Antibody Fv variants against the chaperone TorD

The target is the cytoplasmic chaperone TorD from Sphingomonas, possibly one domain of it: MEQLSPTDALREAISRVGSQSAMGRLVGVTQAAVWGWLKLNKPLPAEHVLLVERETGIPKEVLRPDIYPDDSATPRASLEPAR

The starting binder is an antibody Fv: VH: EVQLVESGGGLVQPGGSLRLSCAASGFTYRSDTMHWVRQAPGKGLEWVASIIPYTGRTSYADSVKGRFTISADTSKNTAYLQMNSLRAEDTAVYYCARTLFDYSRSNSGHPLLYWGQGTLVTVSS VL: DIQMTQSPSSLSASVGDRVTITCRASQSISDDKLAWYQQKPGKAPKLLIYSASTLQSGVPSRFSGSRSGTDFTLTISSLQPEDFATYYCQQALTFLILTFGQGTKVELK

Predicted starting complex, target first:
Amino acid sequence: MEQLSPTDALREAISRVGSQSAMGRLVGVTQAAVWGWLKLNKPLPAEHVLLVERETGIPKEVLRPDIYPDDSATPRASLEPAR
Amino acid sequence: EVQLVESGGGLVQPGGSLRLSCAASGFTYRSDTMHWVRQAPGKGLEWVASIIPYTGRTSYADSVKGRFTISADTSKNTAYLQMNSLRAEDTAVYYCARTLFDYSRSNSGHPLLYWGQGTLVTVSS
Amino acid sequence: DIQMTQSPSSLSASVGDRVTITCRASQSISDDKLAWYQQKPGKAPKLLIYSASTLQSGVPSRFSGSRSGTDFTLTISSLQPEDFATYYCQQALTFLILTFGQGTKVELK
């Protein structure tokens, strides 16, 4: 299964919460900080992972695979309707 | 291929209660979402409630907040809409709809790709 | 709080006509928050277009979506008899808070 890069997982999380400004409000940082993470291709900072998982449904193992081992059954690594 | 089957609709008096079910088959992802969308006779679509079954996070339209509760049982791949204090204006066909998030694609928009055929709720004296 | 205003509310057209339906957002939204659905009488809605312009699998290429500012447009390039239906735009302020336009009923002459 190919997964989103941690940076792409962050972009998806931002899309789910609505905007960079909304993500900043959710995790208690400025919009500029969120923009900085994206500009530098950084993943979501570790201290925000569990909150963002709860609010967006994106698993912590996708947001930060370097911190959380993948014990999720994502057996549909390549999702297609006619799998 | 995901299939959704709603059940639990029927005729109920104002002030009554009803519980709708949406049973899903086919495969799902943990980040998938489920939604209830209703349509009053001759009217447009109205979003009612949403849930992330994996985390239990919910949201509700203002018109139903405090009266309706969405929930999910992931072991049965089923979502529920508990409707209390029903009013005539709640009369509608209730659809369940789901998105699928494909971890191999980013920024997909999360459209309502899968819909059930709906269950009719009639609130009438 | 984003309102979606859909126009026209209904239209009549002939087979072969180009049909355009507009959905205006009350404030700017990202393309990835906008979808279009078709609903035929007695049936559930069917996804046509997501992310403003991406055609869902199995949807005929005569359907297309576009955007200009806060106006999103669904176009049917050459109307067919099976396109008689009501069309809805839908936006998601977040992926758990949705708003539909009022619908546009397309009737064949």
């Amino acid at each position: 299964m190919e997964q989103l890069s941690p940076t792409d997982a962050l972009r998806e999380a931002i899309s789910r919460v609505g905007s960079q400004s909304a993500m900043g409000r959710l995790v208690g940082v400025t919009q500029a900080a969120v923009w900085g993470w994206l500009k530098l291709n950084k993943p979501l900072p570790a201290e925000h992972v569990l909150l963002v998982e709860r609010e967006t449904g994106i698993p912590k193992e996708v947001l930060r695979p370097d911190i959380y081992p993948d014990d999720s059954a994502t057996p549909r690594a390549s999702l297609e309707p006619a799998r | 291929e995901v299939q959704l089957v709603e059940s639990g609709g029927g005729l109920v008096q104002p002030g009554g209660s009803l519980r709708l079910s949406c049973a899903a088959s086919g495969f799902t992802y943990r980040s998938d979402t489920m939604h209830w969308v209703r349509q009053a006779p001759g009217k447009g679509l109205e979003w009612v409630a949403s849930i992330i079954p994996y985390t239990g996070r919910t949201s509700y339209a203002d018109s139903v907040k405090g009266r309706f509760t969405i929930s999910a049982d992931t072991s049965k791949n089923t979502a529920y809409l508990q409707m209390n204090s029903l009013r005539a204006e709640d009369t509608a066909v209730y659809y369940c709809a789901r998105t699928l998030f494909d971890y191999s694609r980013s920024n997909s928009g999360h459209p309502l790709l899968y819909w059930g055929q709906g269950t009719l709720v009639t609130v009438s004296s | 709080d984003i309102q979606m205003t859909q126009s026209p509310s209904s239209l009549s057209a002939s087979v072969g006509d180009r049909v355009t339906i507009t959905c205006r957002a009350s404030q700017s939204i990202s393309d990835d928050k906008l979808a279009w659905y078709q609903q035929k009488p007695g049936k559930a809605p069917k996804l046509l277009i997501y992310s403003a312009s991406t055609l869902q699998s199995g949807v005929p290429s005569r359907f297309s979506g576009s955007r200009s500012g806060t106006d999103f447009t669904l176009t049917i390039s050459s109307l067919q008899p099976e396109d008689f239906a009501t069309y809805y735009c839908q936006q998601a302020l977040t992926f758990l808070i949705l708003t539909f336009g009022q619908g546009t009923k397309v009737e064949l002459k």

Numbering is sequential along each chain. H: and L: mark the binder's heavy and light chains, and residues without a prefix belong to the target. The site spans L4 near the N-terminus, the helix carrying E12 and R16, and the stretch around R54 and T56, with further contacts to S72 and L79 in the tail. All structures and effects on binding here are computational predictions, and none has been measured.

The variant combining H:S104A, H:H110Y and L:T94I has a predicted loss in affinity against the starting design. H:H110 hydrogen bonds to E12 and lies against E12 and R16, while H:S104 only grazes E2 and L:T94 has no lasting contact. The variant cannot be placed reliably on the target. Disturbing the histidine's contacts is a plausible cause, but the mutations are not separated.

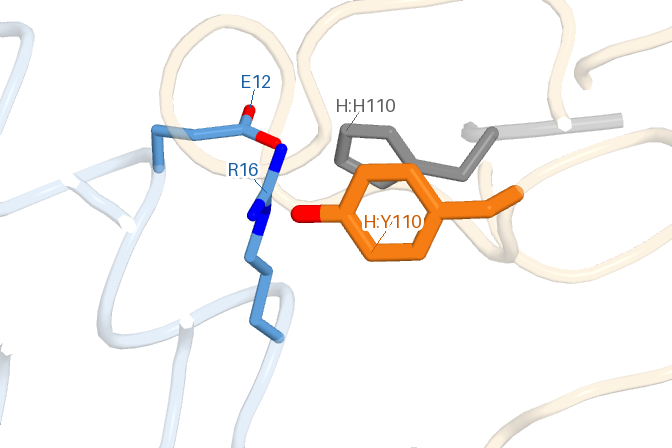
H:H110Y laid onto the earlier pose near E12 and R16, with the old side chain gray, the new one orange and target residues blue. These views use one predicted model apiece and draw its polar contacts as dashes; some don't hold up in repeat predictions, and the text doesn't count them.

If H:R30W, H:R57N and L:F95W were made together, binding would probably be severely compromised. H:R30 hydrogen bonds to S72, H:R57 brushes R54 and E55, and L:F95 rests on R16 and T56. No dependable pose remains. The variant removes positive charge and adds bulky indole rings, and either could be responsible.

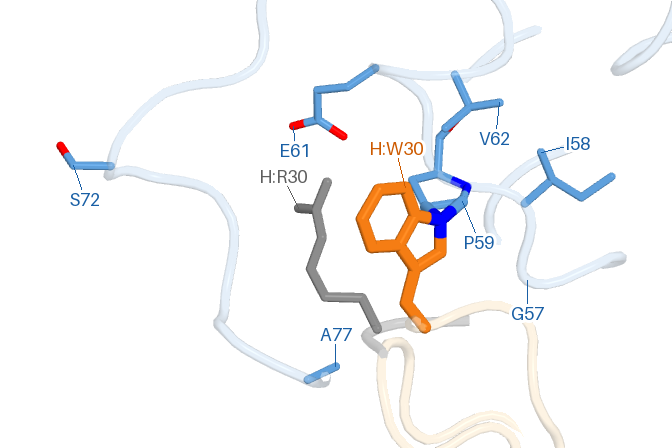
H:R30W with nearby target residues including P59, E61 and S72.

H:T28P with H:N107R is likely a setback. Position H:28 holds no steady contact either way, the arginine loses the asparagine's light touch on S15, and the pose shifts. These small contact changes do not explain the result.

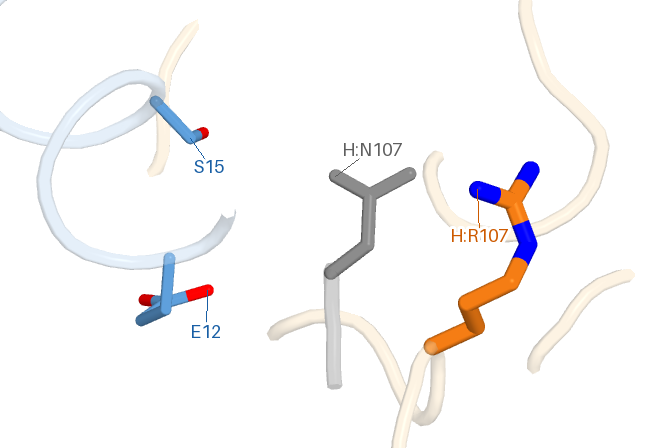
H:N107R near E12 and S15.

The H:T33S variant is predicted to bind about as well as the starting design. Neither side chain in this CDR-H1 position engages the target. The pose moves and H:T55 gains a backbone-mediated hydrogen bond to R54, but the mutation is not kept.

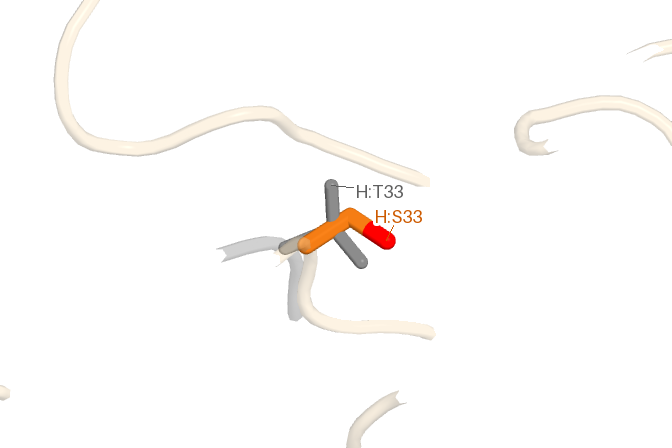
H:T33S, with no target residue close enough to draw.

Together, H:S31G, H:S104T and L:I97L are expected to improve binding. Glycine keeps the backbone hydrogen bond from H:31 to R16, which needs no side chain. H:T104 extends the serine's faint contact with E2 to Q3, L4 and P75, and L:97 still has no steady partner. In the shifted pose, H:F101 gains packing on I58 while H:H110 loses its hydrogen bond to E12. Closer hydrophobic packing may outweigh that loss, though no single mutation can be credited. All three carry forward as the best design so far.

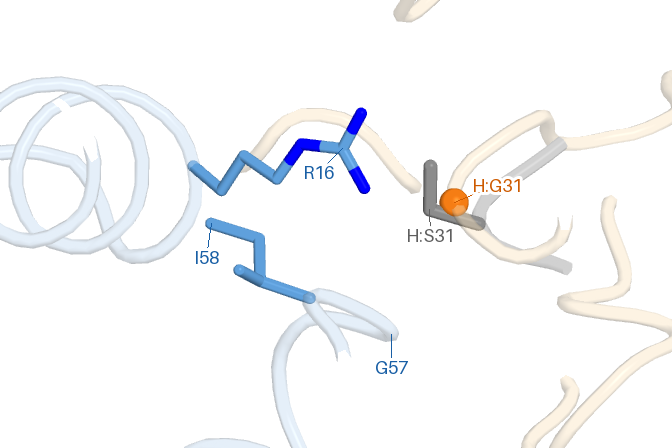
H:S31G beside R16, G57 and I58.

Variant L:F95Q brings a predicted loss in affinity. In CDR-L3, the phenylalanine packs against R16 and T56 while its backbone bonds to that of R16. Glutamine retains the backbone bond and R16 packing and adds hydrogen bonds to R16 and the T56 backbone, but no longer packs on T56. The ring's broad nonpolar face seems worth more than polar bonds that must compete with water.

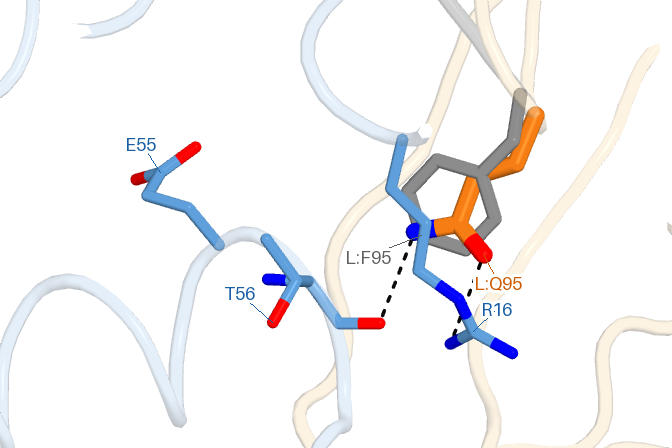
L:F95Q beside R16, E55 and T56.

With H:G31H, binding would probably be badly compromised. The backbone hydrogen bond to R16 gives way to a glancing contact. As the pose moves, H:R30 comes off P59 and L:D32 loses its hydrogen bond to S15. There appears to be too little room here for a ring.

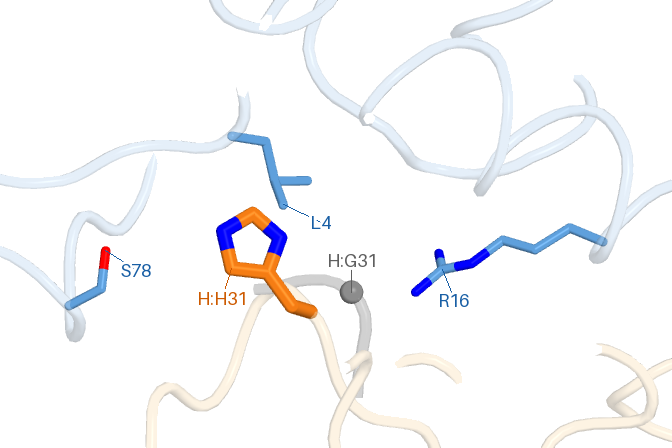
H:G31H near L4, R16 and S78, with the old binder laid onto the new pose.

L:F95E is likely a major setback. With the ring that covers R16 and T56 gone, no convincing pose is found. Glutamate might seem a natural partner for R16, but as with glutamine the aromatic surface is lost, and a charge near E55 may add a further cost.

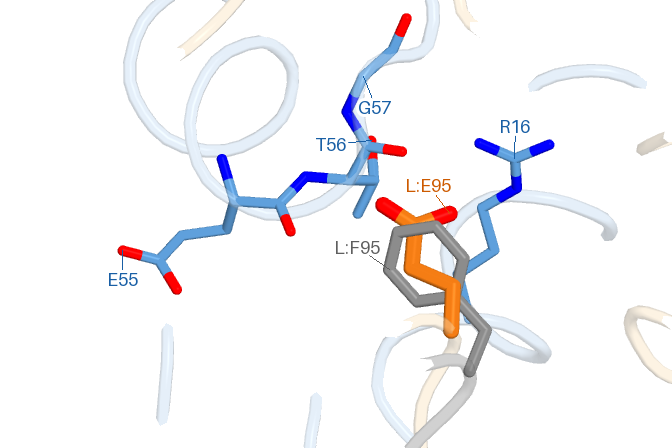
L:F95E laid onto the earlier pose near R16, E55 and T56.

The variant with H:Y29L, H:Y54H and L:F95L is predicted to bind far worse than the best design so far. H:Y29 skims A77, H:Y54 lies on L79, and L:F95 covers R16 and T56. Shrinking all three leaves the pose uncertain. This fits a need for the L:95 ring, although the heavy-chain mutations may contribute.

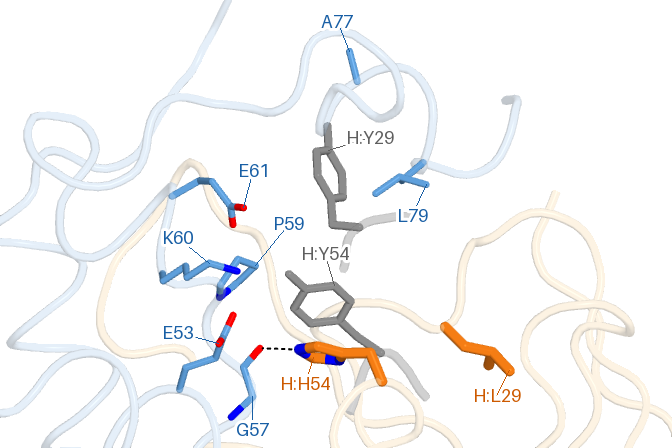
H:Y54H and H:Y29L with target residues including P59, A77 and L79.

H:R30S is expected to weaken binding sharply. In the best design so far, this CDR-H1 arginine lies along P59 and forms a salt bridge with E61. Serine has neither the reach nor the charge, and the variant has no reliable pose. Both features may matter, which would also fit the earlier variant containing H:R30W.

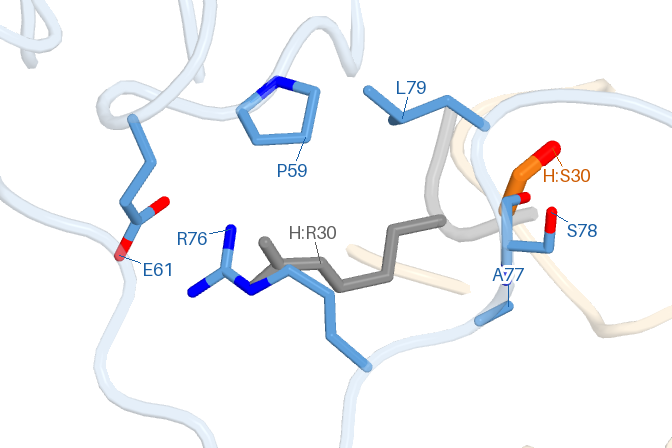
H:R30S with target residues including P59 and E61.

Pairing H:T33S with H:R105P gives a predicted gain in affinity. Position H:33 still makes no steady contact. In CDR-H3, an arginine that only brushes E2, Q3 and L4 becomes a proline that packs on L4, and the pose shifts. Proline suits a leucine partner and may stiffen the loop. It is the likelier contributor, since H:T33S alone was neutral, though in an earlier background. Both mutations are kept.

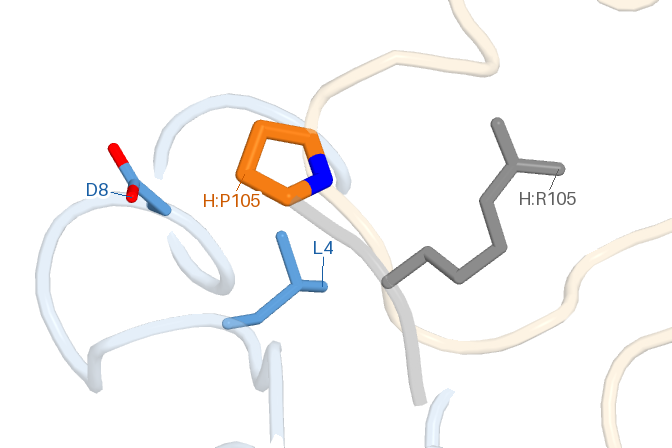
H:R105P near L4 and D8, with the old binder laid onto the new pose.

If H:T104S and H:P105R were made, restoring both starting residues, binding would probably be compromised. Position H:104 touches the N-terminus lightly either way, but the proline's packing on L4 fades to a graze, and H:F27 loses contact with S78. This supports the threonine and proline as a pair without apportioning the effect.

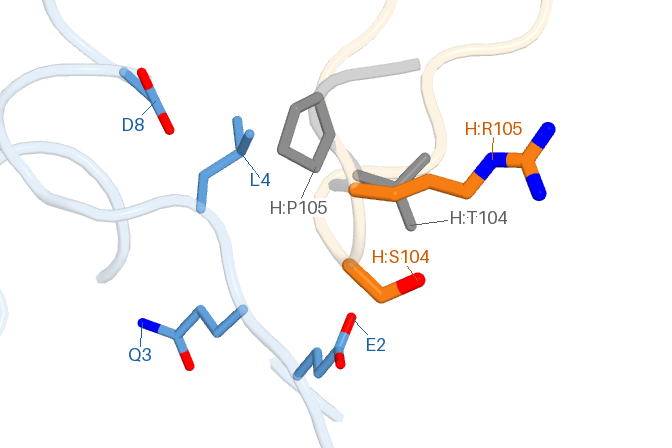
H:T104S and H:P105R beside E2, Q3, L4 and D8.

H:L100Y is likely an improvement. Neither residue has a steady target contact, so the interface offers no direct explanation. Tyrosine may support the CDR-H3 conformation next to H:F101. It joins the best design so far.

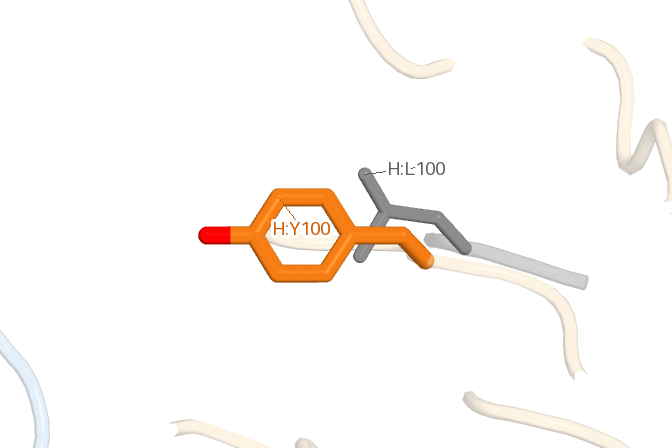
H:L100Y, with no target residue within drawing range.

The H:Y103F variant is predicted to bind worse. This CDR-H3 tyrosine pairs its backbone with that of L4 and packs on P59, V62 and P75. Phenylalanine keeps the backbone bond and P59 but loses V62 and P75, and H:F101 slips off I58. The hydroxyl has no identified hydrogen bond, so it may help through added reach or by seating the ring.

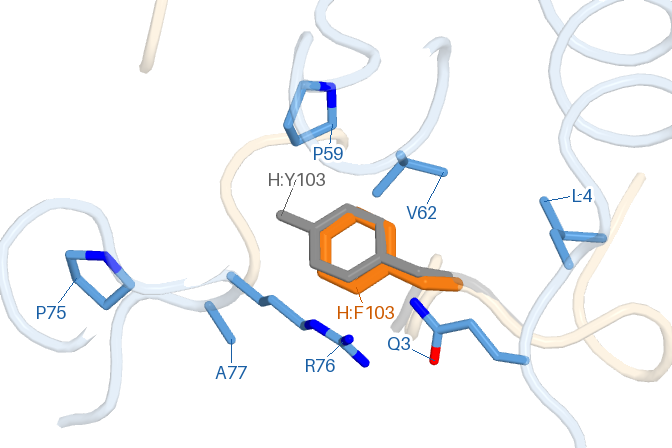
H:Y103F with target residues including L4, P59, V62 and P75.

H:G31Y is expected to weaken binding greatly. Tyrosine hydrogen bonds to E53 and packs on E53, G57 and P59, and in the altered pose H:F27 reaches P75 and H:P105 reaches Q3. However, the backbone bond to R16 disappears, H:R30 leaves P59, and H:I52 leaves T56 and G57. As with histidine, a large side chain seems to displace contacts more valuable than those it makes.

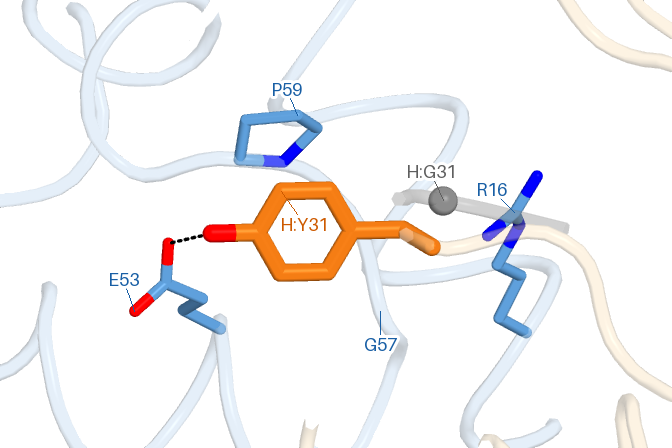
H:G31Y among R16, E53, G57 and P59.

Variant H:Y29F shows a predicted loss in affinity. The tyrosine has no steady contact at this stage, whereas phenylalanine packs on A77, and H:R30 gains a salt bridge with E53. Meanwhile H:F101 loses its packing on R16 and I58. Gains at the edge apparently do not repay a looser center.

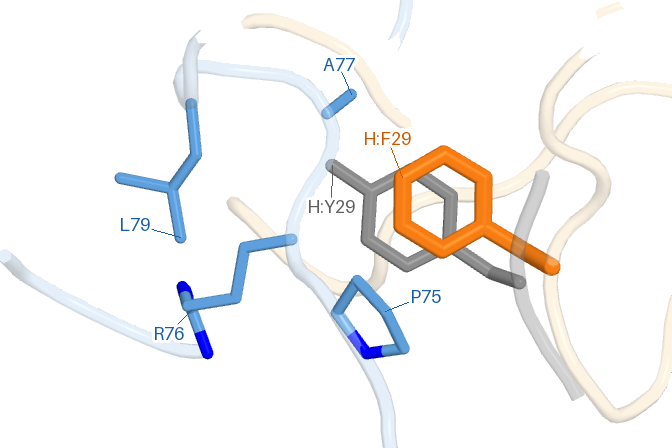
H:Y29F near P75, R76, A77 and L79.

With H:P111K, binding would probably be improved. Neither proline nor lysine at this CDR-H3 position holds a target contact, leaving the gain unexplained. A freer backbone or positive charge facing a glutamate-rich site could contribute. The mutation is carried forward.

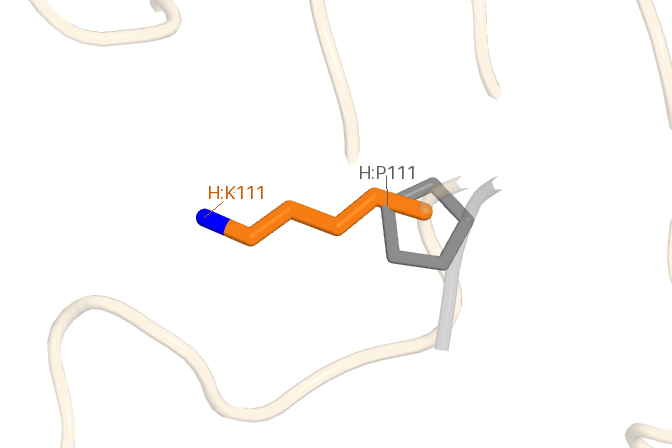
H:P111K, with no target residue near enough to show.

H:G31E is likely a large setback. Glycine bonds to R16 through its backbone, while the glutamate variant has no trustworthy pose despite a charge that could complement R16. Taken with histidine and tyrosine, this suggests that size is the shared problem.

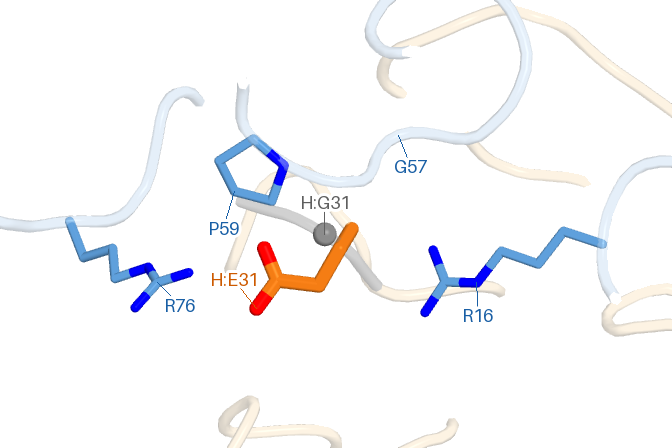
H:G31E near R16, G57, P59 and R76.

The best design overall carries H:S31G, H:T33S, H:L100Y, H:S104T, H:R105P, H:P111K and L:I97L. It is predicted to bind far better than the starting design, with a confidently modelled interface.

Its sequence is: VH: EVQLVESGGGLVQPGGSLRLSCAASGFTYRGDSMHWVRQAPGKGLEWVASIIPYTGRTSYADSVKGRFTISADTSKNTAYLQMNSLRAEDTAVYYCARTYFDYTPSNSGHKLLYWGQGTLVTVSS VL: DIQMTQSPSSLSASVGDRVTITCRASQSISDDKLAWYQQKPGKAPKLLIYSASTLQSGVPSRFSGSRSGTDFTLTISSLQPEDFATYYCQQALTFLLLTFGQGTKVELK

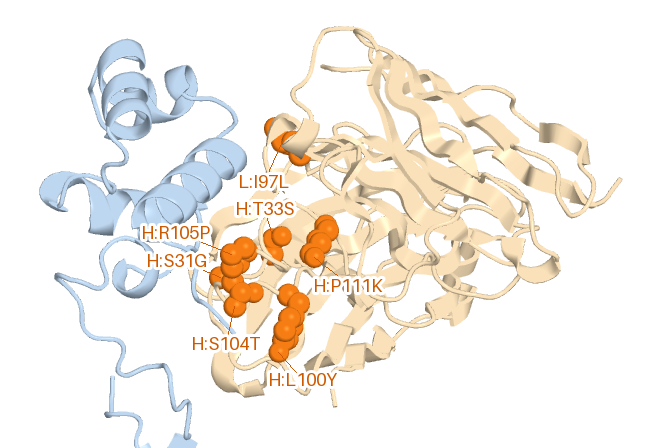
The final complex, with the target pale blue, the binder pale orange and side chains that differ from the start as orange spheres.

The predictions favor a binder that surrounds R16 with aromatic packing and backbone hydrogen bonds. That means phenylalanine at L:95 against R16 and T56, phenylalanine at H:101 across L4, E12, R16 and I58, and a very small residue, here glycine, at H:31. They also favor a long, positive side chain at H:30 for P59 and E61, tyrosine at H:103 for the L4 backbone, P59 and V62, and the compact H:T104 and H:P105 pair against the N-terminus. H:Y29, H:Y100 and H:K111 are preferred without steady contacts of their own. Around this core, the final model has H:I52 on T56 and G57, a salt bridge from H:R57 to E55, and hydrogen bonds from L:D32 and L:K33 to S15, none tested by a single mutation.

The predictions argue against bulk at H:31, polar or acidic replacements at L:95, and shortening H:R30 to serine. New contacts alone are a poor guide, since variants that add them while loosening the packing on R16, T56 or I58 are predicted to bind less well.